Designing an antibody Fv against RNA polymerase subunit omega

The target is the bacterial DNA-directed RNA polymerase subunit omega: MMLYPAMKDLLEKIPSRYELVNVVAHRAREIAAEAEAAGEPLDEKPVSIAIQEVADGKLEAPEDQENETTEEETHD

The starting Fv, with VH and VL each numbered sequentially: VH: EVQLVESGGGLVQPGRSLRLSCAASGFDIDDSVIHWVRQAPGKGLEWVSGIALIFDETDYADSVKGRFTISRDNAKNSLYLQMNSLRAEDTALYYCAKAEYEKKANTFVLRYWGQGTLVTVSS VL: DIQMTQSPSSLSASVGDRVTITCRASQSIGSYLNWFQHKPGKAPKLLIYGASNLQSGVPSRFSGSGSGTDFTLTISSLQPEDFATYYCQQNYEFYPWTFGQGTKLEIK

Here is the predicted structure of the unmutated complex.
């Protein structure tokens, strides 16, 4: 989406393109499910909201997780 | 249950156009990564194109770039492959496949496939 | 584009045999390599992802190994249902992806 933060800016928050796509997809599904459960239509697309949350630093890379992964396979 | 059904294949003359459909059920295409893969007669699998629908970002193999275009219809939960200026070498069985994020590999893997739709480009 | 070369192109084997198929990438791809089984008239089936992770529902006689440029798929004891064409596929970058040319495994 060229109307929101550029991919470069999003990758500064989450440096893996694979992880970024996954984080946005997961968050968009949560936003849509919460809106449906509340019976309230959204003003914006769930994906657009999730992208802005990444840009705002609300969905940064999972640094709170204990990273059990020992492989350096993060890659864009 | 995740399902993908391709349709729209057929016999067409070189230089003509054809639109393939990929109907998805059991998941929402809006937050998915979907790829087209083809297999020409007697040949191996060839990646054709992919789309991360989350970002509306697409890419195409060099052999089809400028001639093939992906589009979607969210109301029908469907993806389309518009194939223009068809050539004999585009003759193939065309699959659509859903890629899923796999945390162990930190990547998307092609876990679900349709059964394919046959395109024959012949004079 | 990253080129994937499989070896051998075809192989004849008997039920119970141990089979090894190799895949070489034209550049290092880390562990971004997947293996598929493809039978005529059916959709391709994911066997191994991330070089060595067995996909759910795939028998443990299938295994994958390697990293960088050289990768191996091994079937420890062939069963009748394993006669198929096998493909490696790299996904090092988000795009483009490429497949090896395939290895056809036939009954002897």
């Amino acid at each position: 989406m060229m109307l929101y933060p550029a991919m470069k800016d999003l990758l500064e928050k989450i440096p893996s393109r694979y992880e970024l796509v996954n984080v946005v997809a997961h968050r968009a599904r949560e936003i849509a499910a919460e809106a449906e459960a509340a019976g309230e239509p959204l003003d914006e697309k769930p994906v657009s909201i999730a992208i802005q949350e990444v840009a705002d630093g609300k969905l940064e890379a999972p640094e709170d997780q204990e990273n059990e992964t020992t492989e350096e396979e993060t890659h864009d | 249950e995740v399902q993908l059904v391709e349709s729209g294949g057929g016999l067409v003359q070189p230089g003509r156009s054809l639109r393939l459909s990929c109907a998805a059920s059991g998941f929402d295409i809006d937050d998915s990564v979907i790829h087209w893969v083809r297999q020409a007669p007697g040949k191996g699998l060839e990646w054709v194109s992919g789309i991360a629908l989350i970002f509306d970002e697409t890419d195409y193999a060099d052999s089809v770039k400028g001639r093939f275009t992906i589009s979607r219809d969210n109301a029908k939960n469907s993806l389309y492959l518009q194939m223009n200026s068809l050539r004999a070498e585009d003759t193939a069985l065309y699959y659509c496949a859903k890629a899923e994020y796999e945390k162990k590999a930190n990547t998307f893997v092609l876990r679900y496939w349709g059964q394919g739709t046959l395109v024959t480009v012949s004079s | 584009d990253i080129q994937m070369t499989q070896s051998p192109s075809s192989l004849s084997a008997s039920v119970g045999d141990r089979v090894t198929i190799t895949c070489r990438a034209s550049q290092s791809i880390g562990s971004y390599l997947n293996w598929f089984q493809h039978k005529p008239g059916k959709a391709p089936k994911l066997l191994i992802y991330g070089a060595s992770n067995l996909q759910s529902g795939v028998p443990s006689r299938f295994s994958g190994s390697g990293s960088g440029t050289d990768f191996t798929l091994t079937i420890s004891s062939l069963q009748p249902e394993d006669f198929a064409t096998y493909y490696c596929q790299q996904n090092y970058e988000f795009y483009p992806w490429t497949f090896g040319q395939g290895t056809k495994l036939e009954i002897k």

All structures and binding outcomes here are computational estimates, and none has been measured.

1. Should VL E93Q with VL F94Y be considered a downgrade from the starting design? Yes, a predicted downgrade. The substitutions remove a charge and add a hydroxyl in CDR-L3. Neither design settles into a credible pose, so contacts cannot explain the difference. The starting design remains the incumbent.

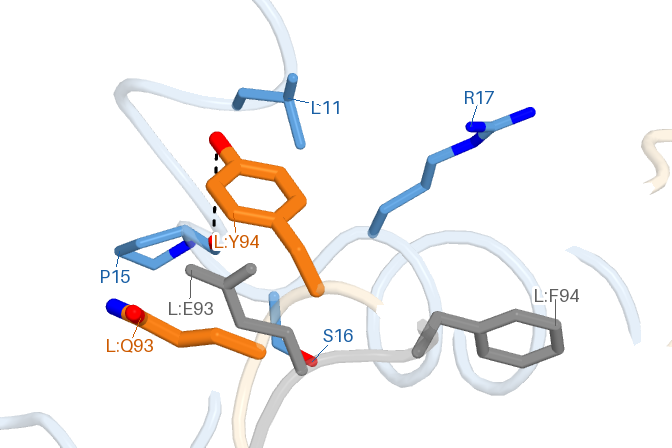
VL E93Q and F94Y near target Leu11, Pro15, Ser16 and Arg17, with the old binder laid onto the new pose; in close-ups, old side chains are gray, new ones orange and target residues blue. Only one of the repeated predictions is pictured each time, with dashes for its possible hydrogen bonds; the description keeps to bonds found in a majority of the models.

2. Would VH T107S strengthen the binder's grip on the target? Yes, it is predicted to strengthen binding. A defined pose emerges, with VH Ser107 in CDR-H3 resting against target Tyr18. Serine keeps threonine's hydroxyl but lacks its methyl, which may leave room for the target's ring. This candidate becomes the incumbent.

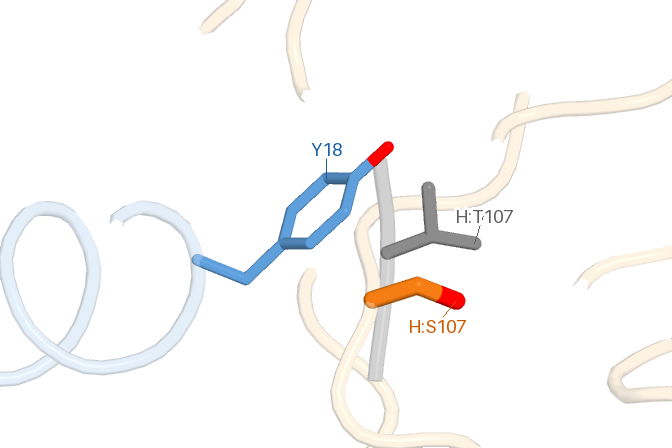
VH T107S beside target Tyr18.

3. Can VH I54V with VL N91H be regarded as beneficial for engaging the target? No, the pair is computed to be inconsequential. In CDR-H2, valine reaches the same nonpolar patch as isoleucine: target Val24, Ala25 and Val47. VL His91 keeps the hydrogen bond to target Tyr18, understandably, since it comes from the backbone. VL Trp97 stops packing against that tyrosine, at no evident net cost. Neither substitution is kept.

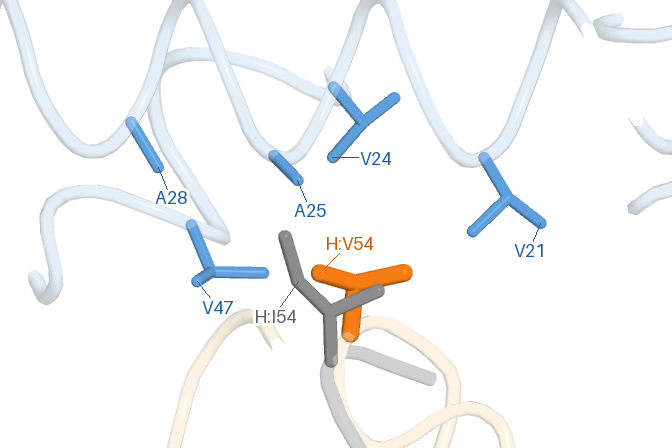
VH I54V among target Val21, Val24, Ala25, Ala28 and Val47.

4. Is VH I54D with VH F108I a step down from the incumbent? Yes, a large one in the prediction, and no reliable pose remains. Aspartate brings a charge to the nonpolar patch that VH Ile54 covered. Isoleucine removes the ring that VH Phe108 laid against target Tyr18, Val21 and Asn22. Either could be costly, and this candidate cannot separate them.

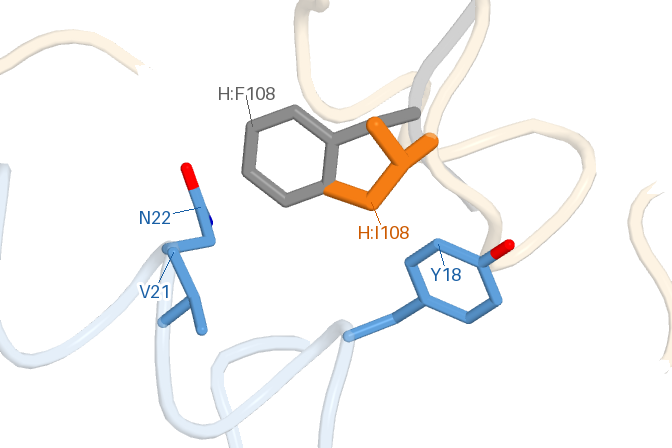
VH F108I with target Tyr18, Val21 and Asn22, the variant laid onto the earlier design's pose.

5. Would VH N106D, VH S107Y and VL F94Y together tighten the grip? No, the modelled grip is far weaker, and the binder's placement becomes uncertain. VH Asn106 hydrogen-bonded to target Ser16 and lay against Glu19, which might repel an aspartate. Tyrosine adds bulk where VH Ser107 met target Tyr18, and a hydroxyl where VL Phe94 touched target Arg17, Tyr18 and Val21. Any of the three could be responsible.

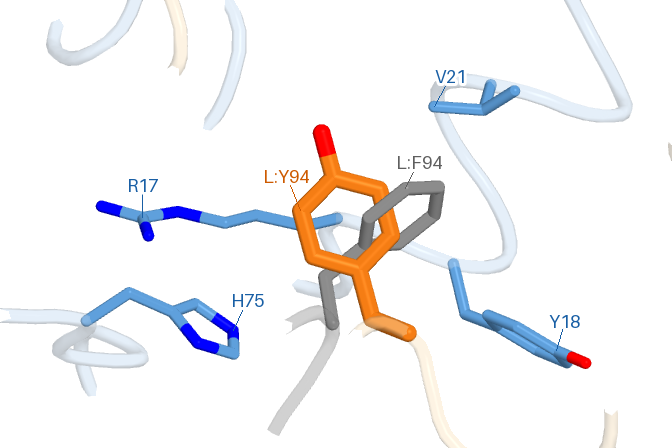
VL F94Y with target Arg17, Tyr18, Val21 and His75.

6. Does the combination of VH I54L, Y101F and S107T benefit engagement? No, it is predicted to be highly detrimental, leaving no dependable pose. Leucine changes the branching against the target's Val24 patch, and phenylalanine strips the hydroxyl from VH Tyr101, which contacted target Tyr18, Glu19 and Asn22. Restoring VH Thr107 undoes the earlier gain, making it a natural suspect, though the other two may contribute.

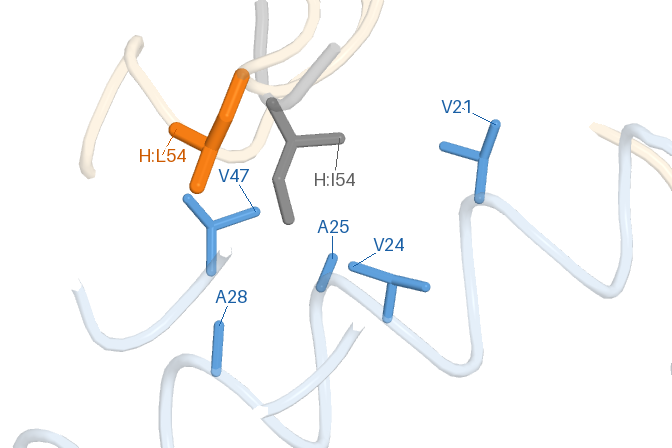
VH I54L among target Val21, Val24, Ala25, Ala28 and Val47, the variant laid onto the earlier design's pose.

7. Should we count VL F94V as a downgrade? Yes, the calculation makes it a severe one. VL Phe94 spanned target Arg17, Tyr18 and Val21, and with valine the complex has no convincing arrangement. Since this substitution stands alone, we can infer that a small hydrophobic side chain does not replace the ring's reach and flat surface.

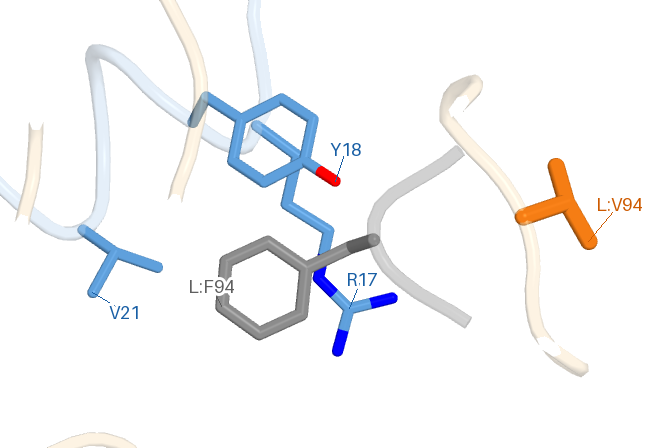
VL F94V with target Arg17, Tyr18 and Val21, the variant laid onto the earlier design's pose.

8. Would VL N91V give a firmer hold? No, the hold is expected to weaken. VL Asn91 bonded to target Tyr18 through its backbone, yet valine leaves the pose unresolved. Histidine preserved that bond in candidate 3, so perhaps a nonpolar, beta-branched side chain disturbs the loop that presents it.

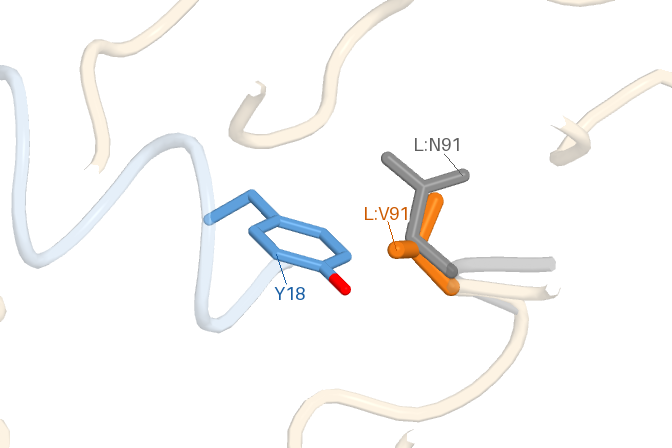
VL N91V beside target Tyr18.

9. Can VL Y32A be called beneficial? No, it is computed to be very damaging. VL Tyr32 in CDR-L1 lay against target Tyr18, and with alanine the binder finds no trustworthy position. Cutting the ring back to a methyl probably removes one wall of the pocket around that tyrosine.

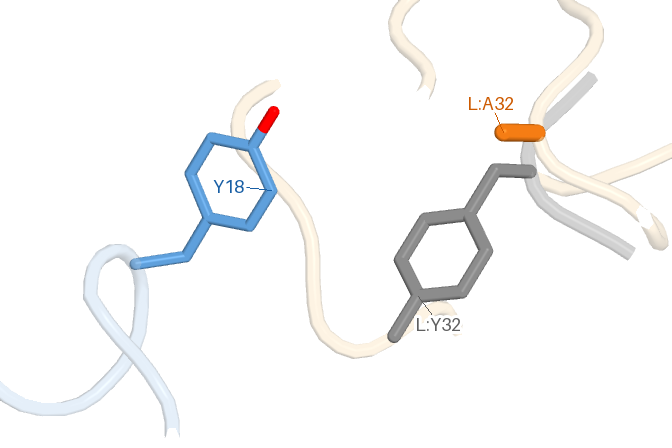
VL Y32A beside target Tyr18.

10. Are VH I54L, VH N106G and VL E93M together a downgrade? Yes, a predicted downgrade, with the docking left in doubt. Leucine reshapes the contact with target Val24, Ala25 and Val47, while glycine removes the side chain that met target Ser16 and Glu19. VL Glu93 bonded to target Tyr18 through its backbone, which methionine could in principle also do. We cannot assign the loss to any one substitution.

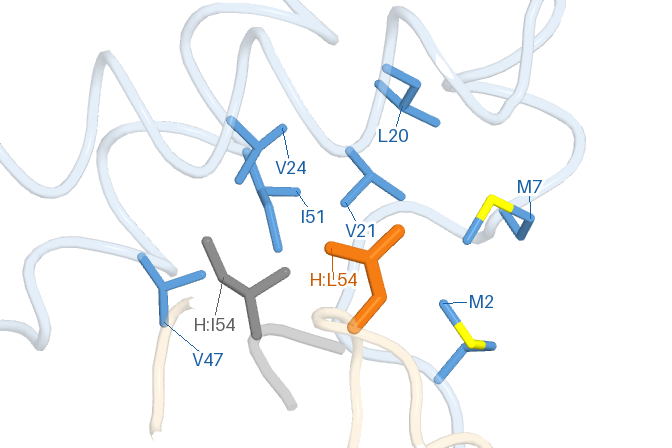
VH I54L with target Met2, Met7, Leu20, Val21, Val24, Val47 and Ile51, the variant laid onto the earlier design's pose.

11. Would VH D30E, D31I and I54V strengthen the grip? Yes, predicted binding strengthens greatly. In CDR-H1, VH Ile31 gives up aspartate's salt bridge to target Arg29 but still packs against that residue and Ala25. VH Val54 keeps its patch, VH Ala52 newly touches target Val21, and VH position 30 has no lasting contact before or after. A closer nonpolar fit along the helix may outweigh the lost charge pair, although no substitution earns the credit alone. All three enter the incumbent.

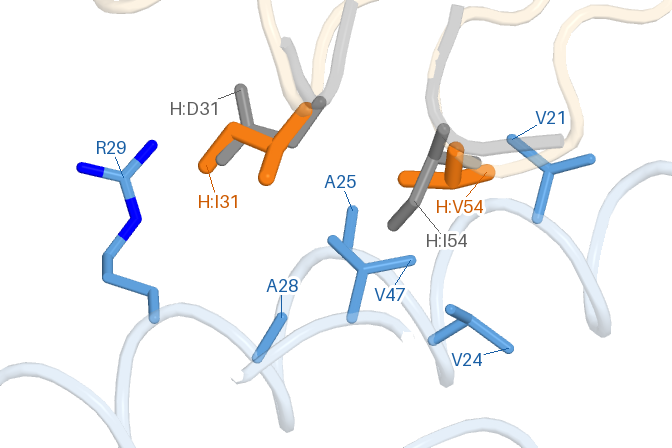
VH I54V and D31I with target Val21, Val24, Ala25, Ala28, Arg29 and Val47.

12. Is VL F94V helpful in this new background? No, it is again predicted to be highly detrimental. The ring's contacts with target Arg17, Tyr18 and Val21 give way to an ill-defined pose. The gains in VH evidently do not compensate for losing it.

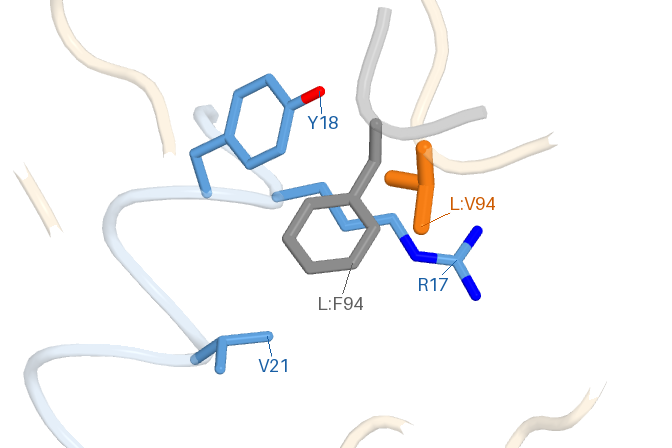
VL F94V with target Arg17, Tyr18 and Val21.

13. Should VH E102K with VL Y92K be considered a downgrade? No, it is a modelled upgrade. VH Glu102 had no consistent partner, whereas lysine forms a salt bridge with Glu73 in the target's acidic tail. VL position 92 only grazes target Tyr18 with either residue. Both substitutions make the binder more positive, which plausibly suits this acidic target, and both are carried forward.

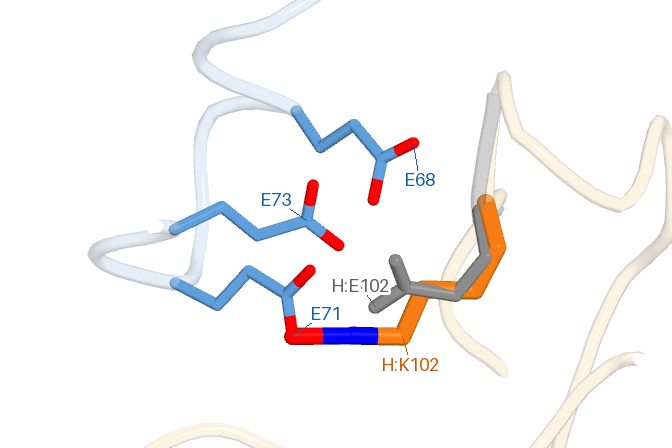
VH E102K near target Glu68, Glu71 and Glu73.

14. Would VH N106R with VL Y32W improve the hold? No, the computed hold weakens. VH Arg106 gains a salt bridge to target Glu19 but drops the hydrogen bond to Ser16, and VL Trp32 fails to keep the contact with target Tyr18. The pose shifts: VH Asp59 pairs with target Arg17, VH Glu100 meets target Thr74, and VL Glu93 bonds to target Ser16. Meanwhile VL Glu93 and Phe94 let go of target Tyr18, and VH Ile31 leaves target Ala25. The new contacts apparently do not repay the loosened pocket, and the incumbent stays.

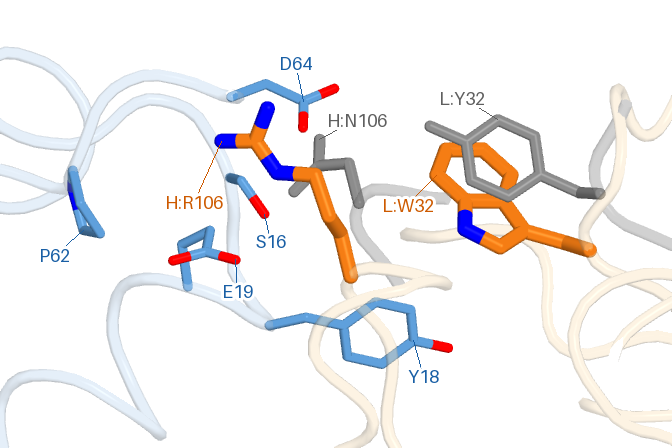
VH N106R and VL Y32W with target Ser16, Tyr18, Glu19, Pro62 and Asp64.

15. Can VH E57S with VH N106S be regarded as beneficial? No, the prediction is that they are detrimental. At VH position 57, a salt bridge to target Arg17 becomes a hydrogen bond. VH Ser106 loses asparagine's contacts with target Ser16 and Glu19, merely brushing Tyr18. Both shorter side chains seem to hold less well, despite a new salt bridge between VH Glu30 and target Lys45, but their separate costs are unknown.

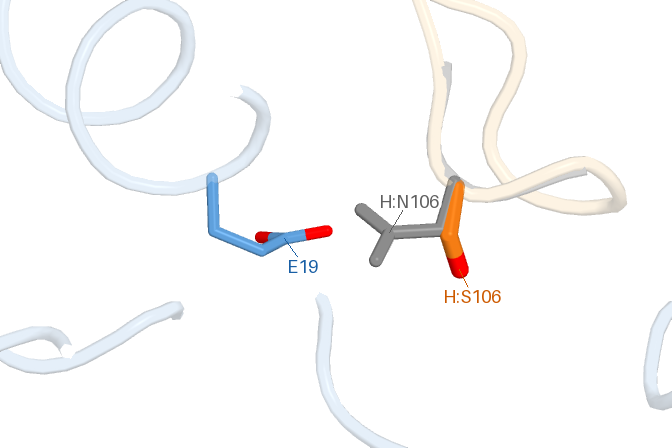
VH N106S near target Glu19, with the old binder laid onto the new pose.

16. Is VH K102Y a downgrade from the incumbent? No, it is essentially a lateral move in predicted binding. The salt bridge to target Glu73 disappears, and tyrosine finds no stable partner. That bridge therefore seems dispensable, and the gain in candidate 13 may owe more to removing the glutamate or to VL Y92K. The incumbent keeps lysine.

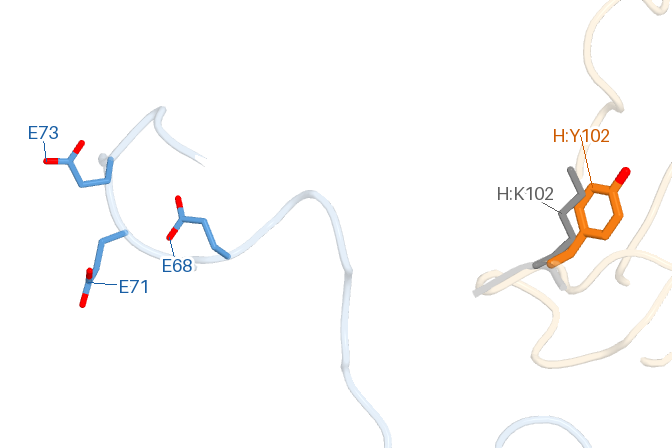
VH K102Y near target Glu68, Glu71 and Glu73.

17. Would VH F55V, VH K103R and VL F94W strengthen binding? No, they are expected to weaken it. VH Phe55 nestled among target Met7, Leu10, Leu20, Val21, Val24 and Ile51, whereas valine reaches only Met7, and neighboring VH Val54 loses target Val47. VH Arg103 trades target Glu68 for Pro62 and bonds to the backbone of Gln65. VL Trp94 keeps phenylalanine's partners, while VH Glu30 gains target Lys45 and Val47, and VL Trp97 packs against target Tyr18. The emptied hydrophobic pocket is the likeliest cause, though it is not tested alone.

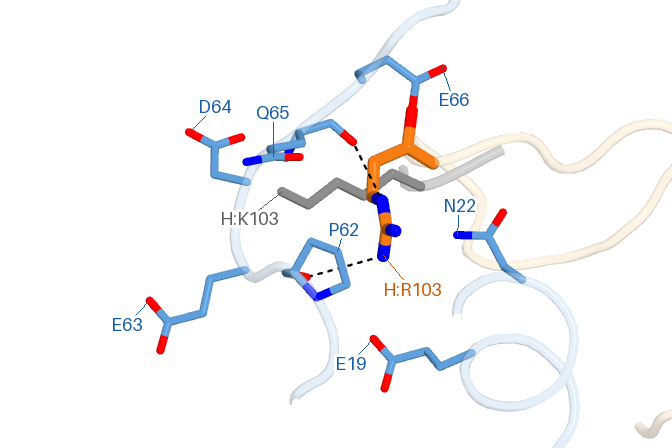
VH K103R with target Glu19, Asn22, Pro62, Glu63, Asp64, Gln65 and Glu66.

18. Does VH A52V benefit engagement? No, its modelled effect is negligible. Alanine and valine both touch target Val21, so the extra bulk appears to fit without adding a partner. Alanine stays.

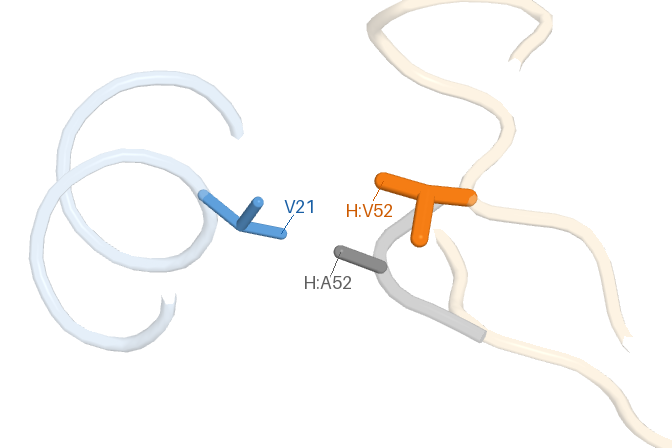
VH A52V beside target Val21.

The best design overall is candidate 13, carrying VH D30E, D31I, I54V, E102K and T107S with VL Y92K. It is predicted to bind far better than the start, with moderate confidence in its interface.

Its sequence is: VH: EVQLVESGGGLVQPGRSLRLSCAASGFDIEISVIHWVRQAPGKGLEWVSGIALVFDETDYADSVKGRFTISRDNAKNSLYLQMNSLRAEDTALYYCAKAEYKKKANSFVLRYWGQGTLVTVSS VL: DIQMTQSPSSLSASVGDRVTITCRASQSIGSYLNWFQHKPGKAPKLLIYGASNLQSGVPSRFSGSGSGTDFTLTISSLQPEDFATYYCQQNKEFYPWTFGQGTKLEIK

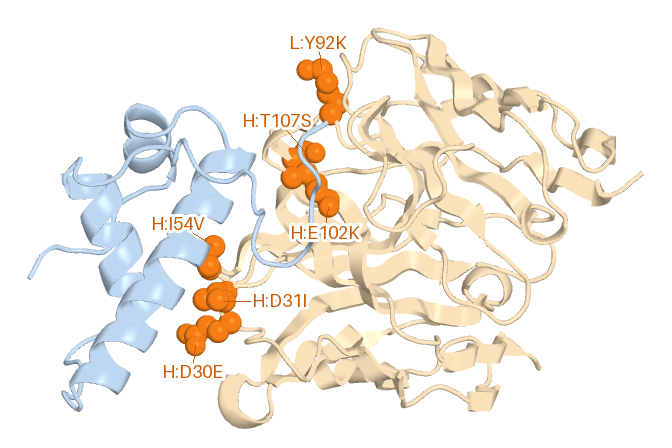
The final complex, with the target pale blue, the binder pale orange and side chains that differ from the start as orange spheres.

What, then, does this target want? The predictions favor enclosing its Tyr18 with the rings of VL Tyr32, VL Phe94, VH Tyr101 and VH Phe108, alongside a small serine at VH 107. Hydrogen bonds from VL Trp97 and the backbones of VL Asn91 and Glu93 complete the pocket.

On the target's nonpolar helical surface, they favor VH Phe55 reaching into the pocket around Leu20, Val21 and Val24, supported by compact hydrophobic residues: isoleucine at VH 31, alanine or valine at VH 52, and valine or isoleucine at VH 54. At the polar edge, they favor keeping VH Glu57 against target Arg17 and VH Asn106 against target Ser16 and Glu19. Lysines at VH 102 to 104 suit the acidic tail, although tyrosine serves about as well at 102.

The clearest substitutions to avoid are those tested alone: valine at VL 91 or 94 and alanine at VL 32. Shrinking VH Phe55 or Phe108, placing aspartate or leucine at VH 54, and replacing VH Asn106 also look unfavorable, but only on evidence from combinations. Throughout, the predictions appear to reward preserving the aromatic and nonpolar fit more than adding salt bridges.